# Fitting a minibinder to a ChrR-like cupin domain

This site on a ChrR-like cupin domain-containing protein from Roseobacteraceae mixes proline-rich loops and aromatic rings with charged side chains and exposed backbone. A binder has to cover the nonpolar parts without leaving polar groups cut off from water or a partner.

Target sequence: MTILKTSCRSFLPMLIAVGLLAQPVSADSHVGNAAVALADAVFQPFGDTPIEIAVLNGNPQTGPSAVLLKFPPNFPGAMHTHTHGYHAVVISGGSKHWIAGQSEEDVPLQRPGDYWYQIGGEAHQDSFPTDVPTIIYVQFEGPLDVEPAE

Starting minibinder, 64 residues: DEDTELSVFKYKYKGKDKMFVVEKKGKNVSQYLFDLENGEPKDEEIEKMVEEAEPEYFKALMLI

Predicted complex (target, then binder):
Amino acid sequence: MTILKTSCRSFLPMLIAVGLLAQPVSADSHVGNAAVALADAVFQPFGDTPIEIAVLNGNPQTGPSAVLLKFPPNFPGAMHTHTHGYHAVVISGGSKHWIAGQSEEDVPLQRPGDYWYQIGGEAHQDSFPTDVPTIIYVQFEGPLDVEPAE
Amino acid sequence: DEDTELSVFKYKYKGKDKMFVVEKKGKNVSQYLFDLENGEPKDEEIEKMVEEAEPEYFKALMLI
Repeated sequence: MTILKTSCRSFLPMLIAVGLLAQPVSADSHVGNAAVALADAVFQPFGDTPIEIAVLNGNPQTGPSAVLLKFPPNFPGAMHTHTHGYHAVVISGGSKHWIAGQSEEDVPLQRPGDYWYQIGGEAHQDSFPTDVPTIIYVQFEGPLDVEPAE
Repeated sequence: DEDTELSVFKYKYKGKDKMFVVEKKGKNVSQYLFDLENGEPKDEEIEKMVEEAEPEYFKALMLI
């Protein structure tokens, strides 16, 4: 099934003003307008791990980005932190997400279309307890890093 | 005597067969990555491979 290809629409009426302004660089800006059908997303291995990544916009090594992550069936996680927060939506499969002080049994299975946000600096963990691969859309607010946590 | 649990994930990477193993010993979690050059190992063989290997530094369990 074809994924929606619509990008954000441009609204700009014609302007005769000086293009002086072009555009300041913003830490939260996308690199530019983009549209990617899911069927056309280019998944690549994340290192030599069983996880795959498709970068949709930006670069997760250097700044804000939007990506698809693909996890194997029944893939576990471990408690950790990131410096920057992220928005996430389940595209297919299913996931669980919890913060320190909760457990996997305390949280519901998130299904396609479900959203969560994880603030930076807070210890959390995920798991992907479905018999099919899970694809998550993630919008990282800054460069991706990780520290183990308890 | 402590509960030890292995979770095994087999996959391909650049045409090569790979096996990623998560070992839980109580609160300790370790991860291991193997090239599978000689076919699929049996469970007992996997346990021995993990006992003899060095853990990986990959952060696959902590990506999001």

Every structure and every rise or fall in binding described here is computed, and none has been checked by experiment.

At the start, the binder's strands lie against the target loops around D48 and F75, and its C-terminal tail reaches toward target H80, Y86 and W116. Edited positions always belong to the binder. Each variant is compared with the parent, the best design so far, and its edits are kept only if it ranks better.

## The binder's sheet and tail

What follows from Y to V at position 13?

Prediction: The variant ranks better and becomes the parent. On the binder's first strand, Y13 lies against target P45, G47 and D48, whereas valine touches only P45 and D48. Valine's branched shape generally suits a strand, which may help, but the contacts alone do not explain the gain.

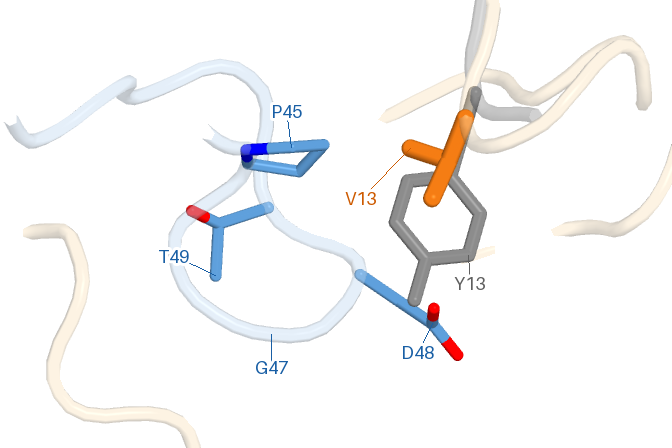
Y to V at position 13, with the old side chain gray, the new one orange, and target P45, G47, D48 and T49 blue. Only one of the repeated predictions is pictured each time, with dashes for its possible hydrogen bonds; the discussion ignores those that don't recur across predictions.

How does F to Y at position 9 fare together with L to I at position 63?

Prediction: Computed binding is about level, so the parent stays. The tyrosine still meets target P72, F75 and P76, reaches S7 and hydrogen-bonds to the backbone of N74. In the tail, isoleucine keeps leucine's contacts with target F46, I51 and L69 and adds F71. The pose shifts and binder I64 loses its backbone hydrogen bond to target H80, so gains and losses may cancel.

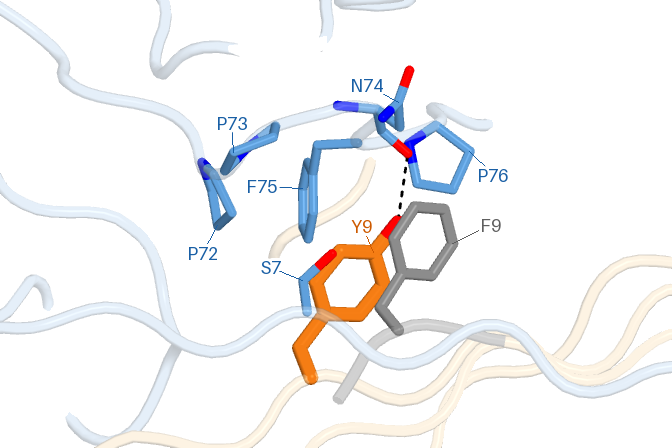
F to Y at position 9, beside target S7, P72, N74, F75 and P76.

What does L to E at position 61 do?

Prediction: The modelled interaction gets weaker. This tail leucine rests along target F75, P76, G77 and A78, and its backbone bonds to that of A78. Glutamate finds no lasting partner, and as the binder shifts, its K59 and A60 leave target V146 and T49, respectively. A charge seems poorly suited to this largely nonpolar loop.

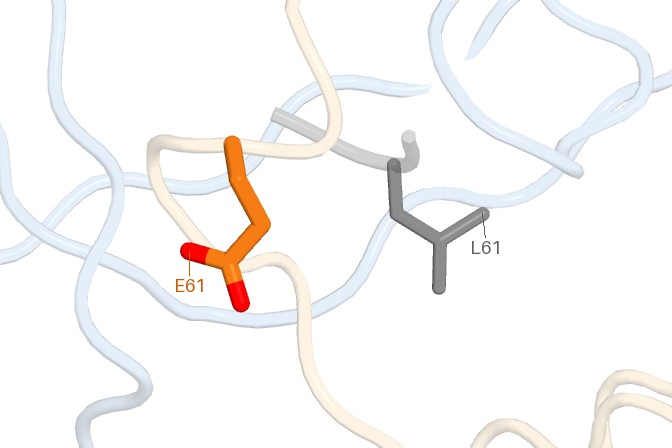
L to E at position 61, with the old binder laid onto the new pose and no target residue near enough to draw.

And L to W at position 61?

Prediction: This variant ranks far worse. Where leucine fits along the target loop from F75 to A78, tryptophan leaves the binder with no reliable placement. Both are hydrophobic, so excess bulk is a plausible cause.

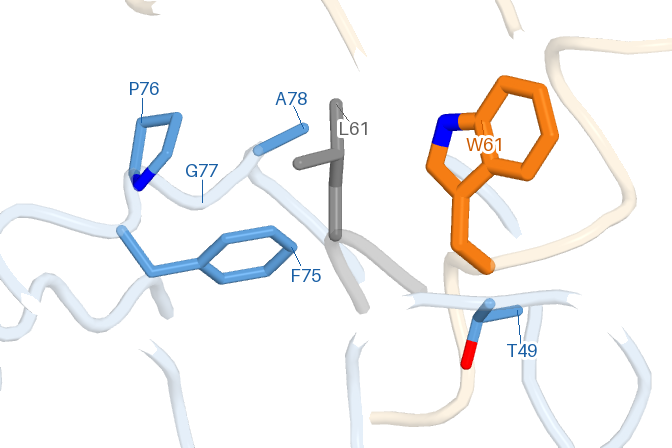
L to W at position 61, laid onto the parent's pose near target T49 and F75 to A78.

What happens with F to M at position 9?

Prediction: Computed binding goes down. Methionine keeps target P72, F75 and P76 but trades N74 for P50, and in the shifted pose binder K59 loses target V146. New contacts form elsewhere, yet a flat ring probably matches these prolines and phenylalanine better than a flexible chain does.

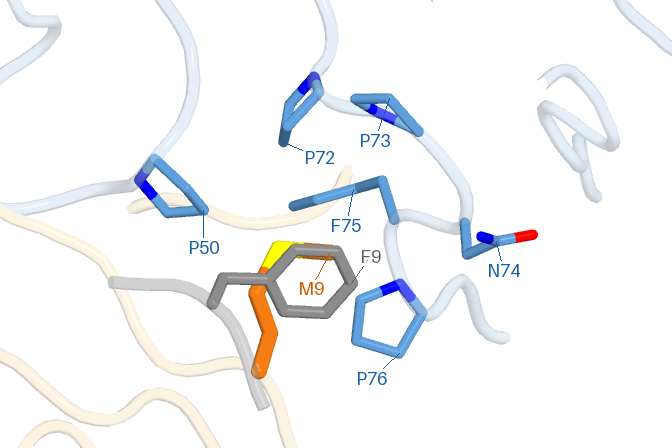
F to M at position 9, among target P50 and P72 to P76.

What about F to V at position 9 with V to D at position 13?

Prediction: The pair comes out far behind, and no dependable complex emerges. One edit removes the ring that lies on target P72, F75 and P76, while the other puts a negative charge where valine touches target D48. Lost packing, repulsion or both could be responsible.

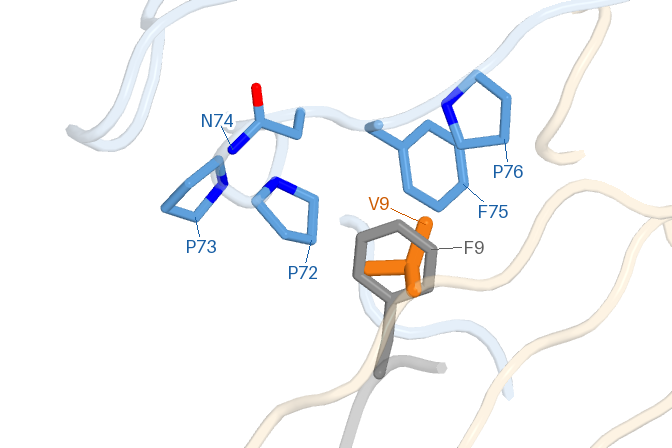
F to V at position 9, with target P72 to P76.

How does the binder respond to K to R at position 24 plus L to R at position 63?

Prediction: It is far inferior by the score, with no pose that can be trusted. In the parent, K24 on the second strand only grazes target P76, while L63 nestles among target F46, I51 and L69. A charge in that oily patch is the likelier problem, although neither edit is tested alone.

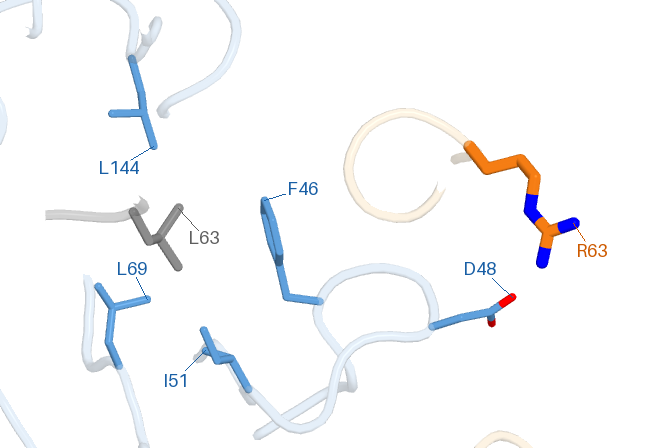
L to R at position 63, laid onto the parent's pose beside target F46, D48, I51, L69 and L144.

## Around the target's D48 loop

What comes of L to N at position 33?

Prediction: The ranking hardly moves, and the parent is retained. Leucine on the third strand leans on target D48, and asparagine instead hydrogen-bonds to that residue's backbone. As the pose shifts, binder V13 leaves D48 and binder I64 loses backbone bonds to target H80 and H82. Position 33 appears to accept either kind of contact.

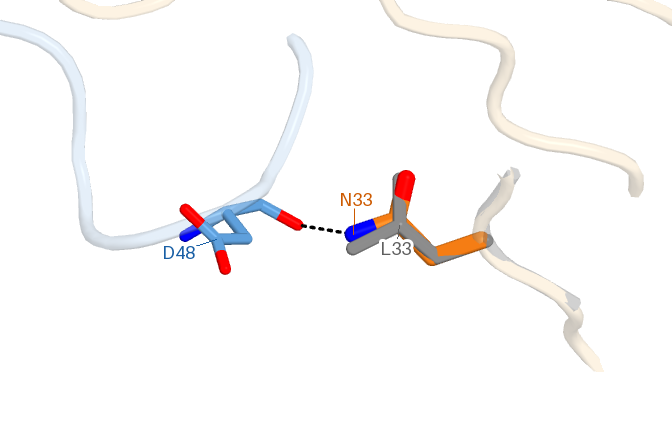
L to N at position 33, next to target D48.

Where does Y to M at position 11 rank?

Prediction: It ranks far worse. This first-strand tyrosine covers target D48, T49 and P50 and hydrogen-bonds to the backbone of D48. Methionine has neither ring nor hydroxyl, which may be why the variant cannot be placed with confidence.

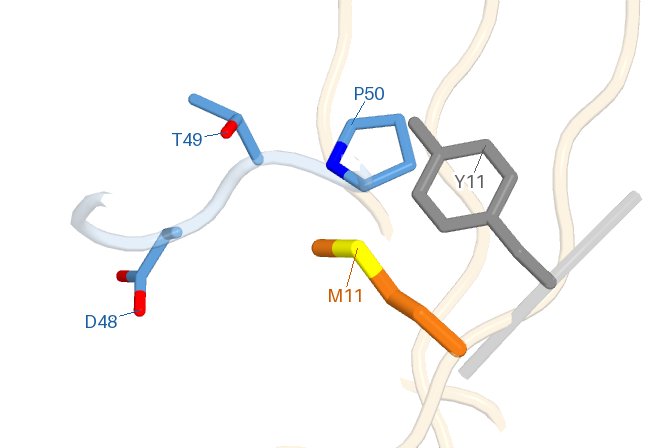
Y to M at position 11, with target D48, T49 and P50.

What if Y to R at position 11 is combined with A to S at position 60?

Prediction: Computed binding drops sharply, and the arrangement of the complex becomes uncertain. Arginine can donate hydrogen bonds but probably cannot copy tyrosine's fit against target D48, T49 and P50. Serine also adds polarity where the tail's alanine touches T49, so the cause may be shared.

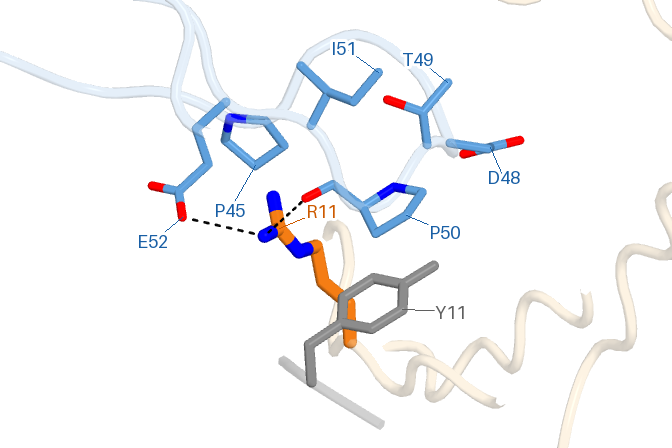
Y to R at position 11, near target P45 and D48 to E52.

## Along the first strand and the binder's loops

What is the effect of K to F at position 10 with K to S at position 42?

Prediction: The modelled interaction gets much stronger, and both edits pass into the parent. Neither lysine has a steady target contact. Binder F10 lies against target K5 and pairs its backbone with target T6 and C8, while S42, in a binder loop, only brushes K5. In the shifted pose, binder D1 and T4 form backbone bonds to target M1 and T2, though binder I64 loses those to target H80 and H82. Strand pairing with the target's N-terminal segment probably drives the gain.

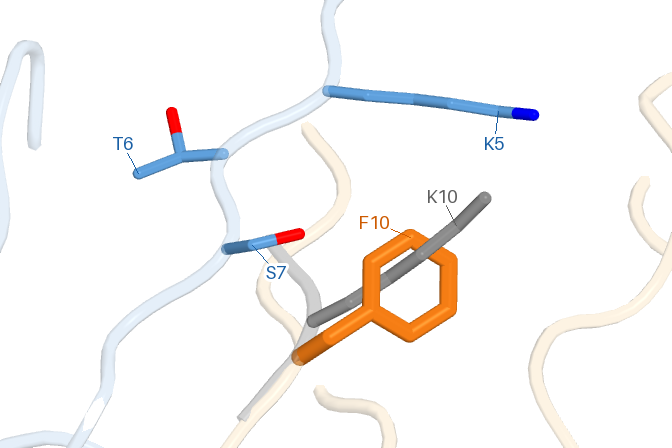
K to F at position 10, alongside target K5, T6 and S7.

What does F to K at position 10 do on its own?

Prediction: The variant comes out behind. Phenylalanine's packing and backbone bonds give way to glancing contacts with target T6, C8 and R9, and binder T4 lets go of target M1 and T2. Position 10 therefore matters in itself, perhaps because a positive charge sits badly near target K5 and R9.

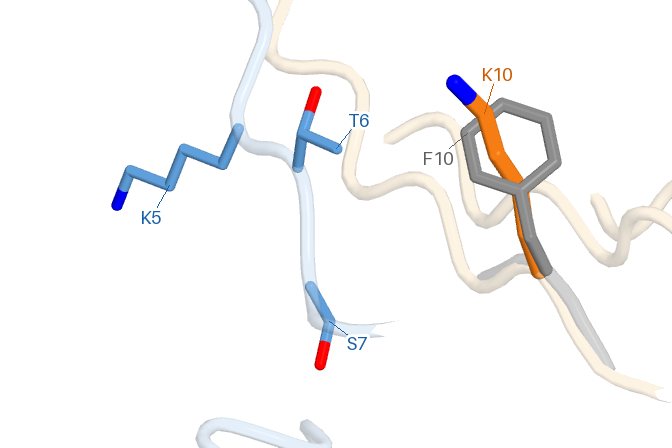
F to K at position 10, alongside target K5, T6 and S7.

How do E to K at position 5 and M to Y at position 62 fare together?

Prediction: Computed binding goes up, making this the new parent. On the first strand, glutamate's contact with target L4 is replaced by lysine's light touch on target T2. In the tail, tyrosine keeps methionine's partners, target A78, H80, V146 and P148, and the backbone bond to H80. Binder S7, K24 and V29 also engage target P76, G77 and A78, respectively. The ring may fill its site better, but neither edit can be credited alone.

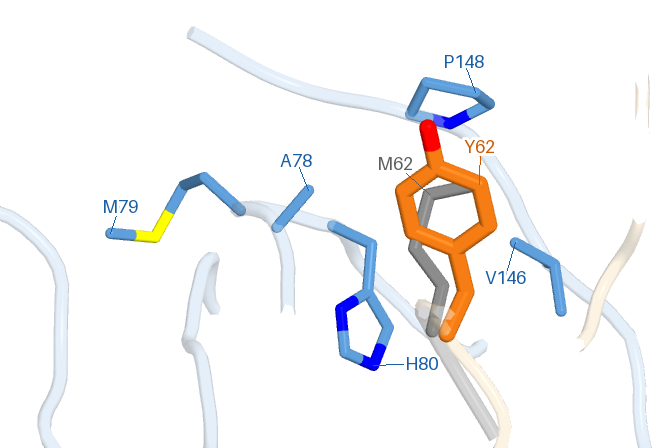
M to Y at position 62, among target A78, M79, H80, V146 and P148.

What about L to F at position 6 with Y to M at position 62?

Prediction: This pair is far inferior by the score. Position 6 still touches target M1 and I3 and pairs with T2 and L4, and position 62 keeps its partners too. Binder T4 loses its packing against target M1, as does binder V29 against target A78. These modest changes do not explain so large a fall or show which edit causes it.

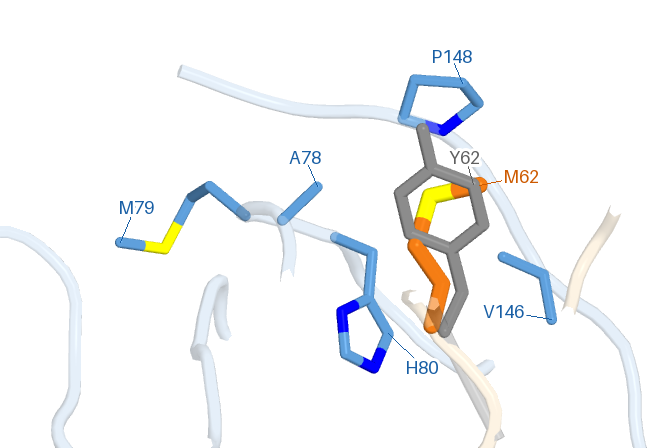
Y to M at position 62, among target A78, M79, H80, V146 and P148.

## The target's P50 and F75 loops and their surroundings

What results from Y to F at position 11 plus F to L at position 20?

Prediction: The modelled interaction gets much weaker. Phenylalanine still covers target D48, T49 and P50 but lacks the hydroxyl that bonds to the D48 backbone. Leucine on the second strand keeps target P50 and F75 with a smaller side chain, and binder L61 loses its backbone bond to target A78. The missing hydroxyl and reduced packing may both contribute.

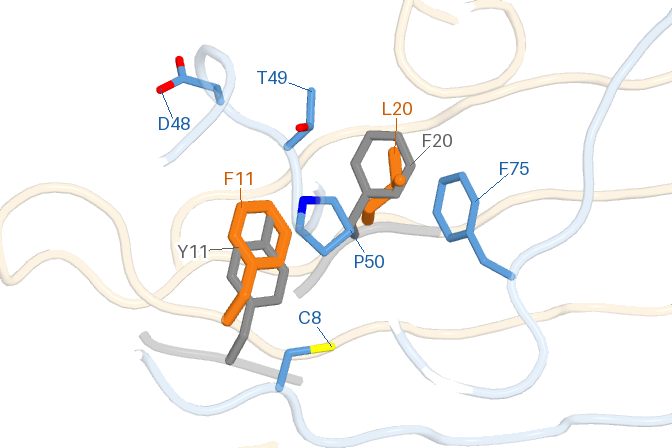
Y to F at position 11 and F to L at position 20, with target C8, D48, T49, P50 and F75.

And Y to I at position 11?

Prediction: It falls far behind the parent. Isoleucine touches target C8, T49 and P50 but gives up tyrosine's packing and hydrogen bond at D48, and binder V13 slips off target P45. Nonpolar contact alone seems insufficient here.

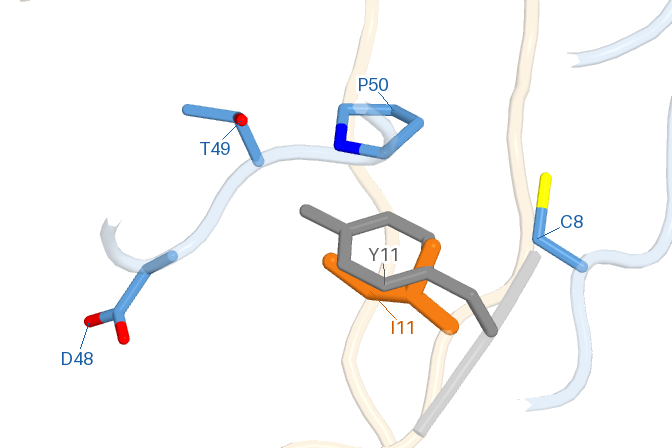
Y to I at position 11, with target C8, D48, T49 and P50.

What happens with L to G at position 61 and I to E at position 64?

Prediction: Computed binding goes down steeply. The pose shifts, and glycine merely skims target G47 in place of leucine's hold on target F75 to A78. The parent's terminal isoleucine sits among target F71, Y86, W116, F128, I136, V138 and F140, with backbone bonds to H80, Y86 and H124. Glutamate keeps no stable contact, presumably because burying its charge there is costly, though the glycine may share the blame.

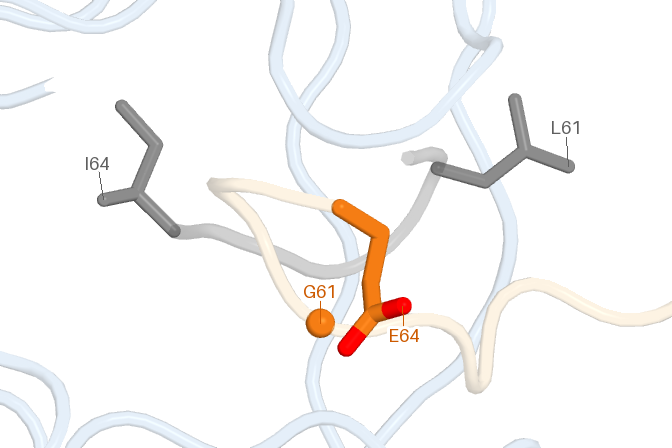
I to E at position 64 and L to G at position 61, with the old binder laid onto the new pose and no target residue close enough to draw.

How does T to M at position 4 fare with L to G at position 61?

Prediction: The variant ranks far worse. Methionine preserves threonine's contact with target M1 and its backbone pairing with T2. Glycine only grazes target I51 and F75, losing leucine's packing and the bond to target A78, and binder K24 releases target G77. The contacts point toward position 61, although that edit is not isolated.

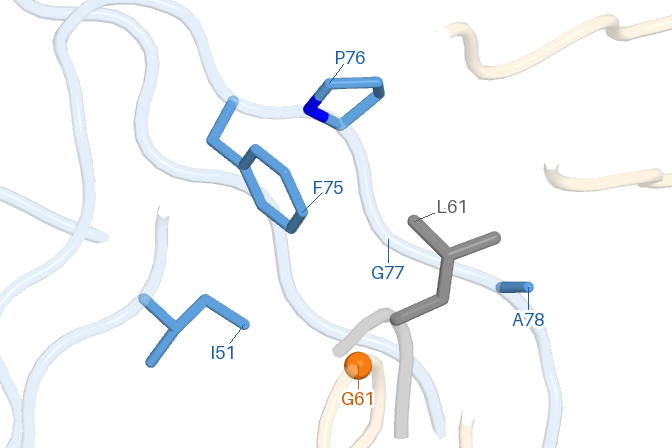
L to G at position 61, near target I51 and F75 to A78.

What follows from F to S at position 10 with E to T at position 40?

Prediction: The variant roughly ties with the parent, which stays. Serine loses the ring's contact with target K5 but keeps the backbone pairing with T6 and C8. In the binder loop, threonine drops glutamate's hydrogen bond to target S7. This suggests that backbone pairing matters more than an aromatic side chain at position 10.

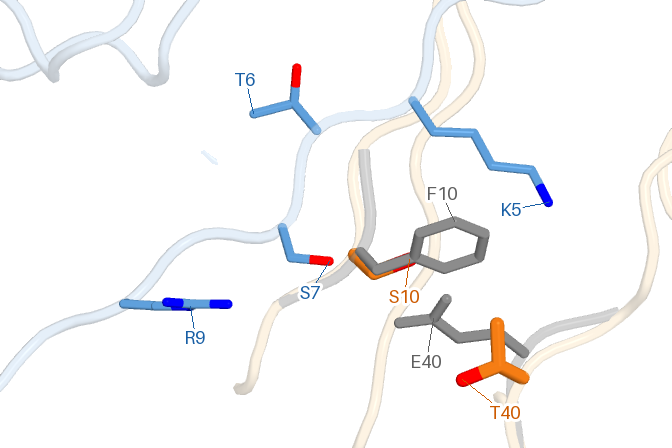
F to S at position 10 and E to T at position 40, with target K5, T6, S7 and R9.

## The interface as a whole

The best design carries Y to V at position 13, K to F at position 10, K to S at position 42, E to K at position 5 and M to Y at position 62. It ranks far better than the start, and its interface is predicted with confidence.

Final sequence: DEDTKLSVFFYKVKGKDKMFVVEKKGKNVSQYLFDLENGEPSDEEIEKMVEEAEPEYFKALYLI

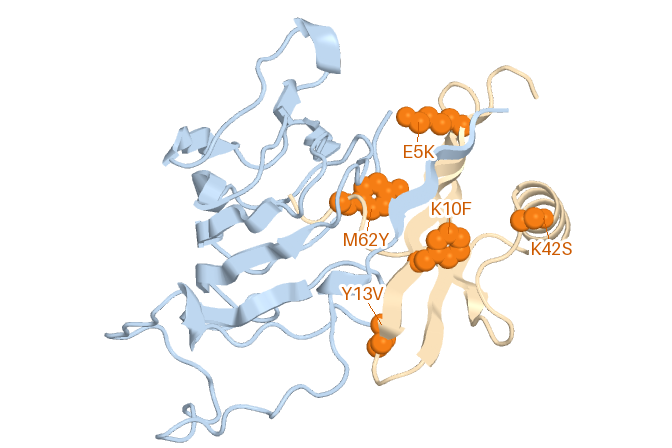
The final complex, with the target pale blue, the binder pale orange and side chains that differ from the start as orange spheres.

The predictions favor a hydrophobic binder tail, with leucine at position 61 along the target's F75 loop, leucine or isoleucine at 63, and isoleucine at 64 in the aromatic-rich pocket. Tyrosine at 62 belongs to the better-ranked designs, though it is only compared alongside other edits. Variants with a charge at 61, 63 or 64, or with glycine or tryptophan at 61, all fall behind.

On the binder's sheet, they favor an aromatic ring at 9, valine over tyrosine at 13, and above all tyrosine at 11, whose ring and hydroxyl both engage the target's D48 loop. Phenylalanine is the safer choice at 20, while 33 accepts leucine or asparagine. They also favor a first strand that pairs backbone to backbone with the target's N-terminal segment, for which phenylalanine or serine serves at position 10 and lysine is best avoided.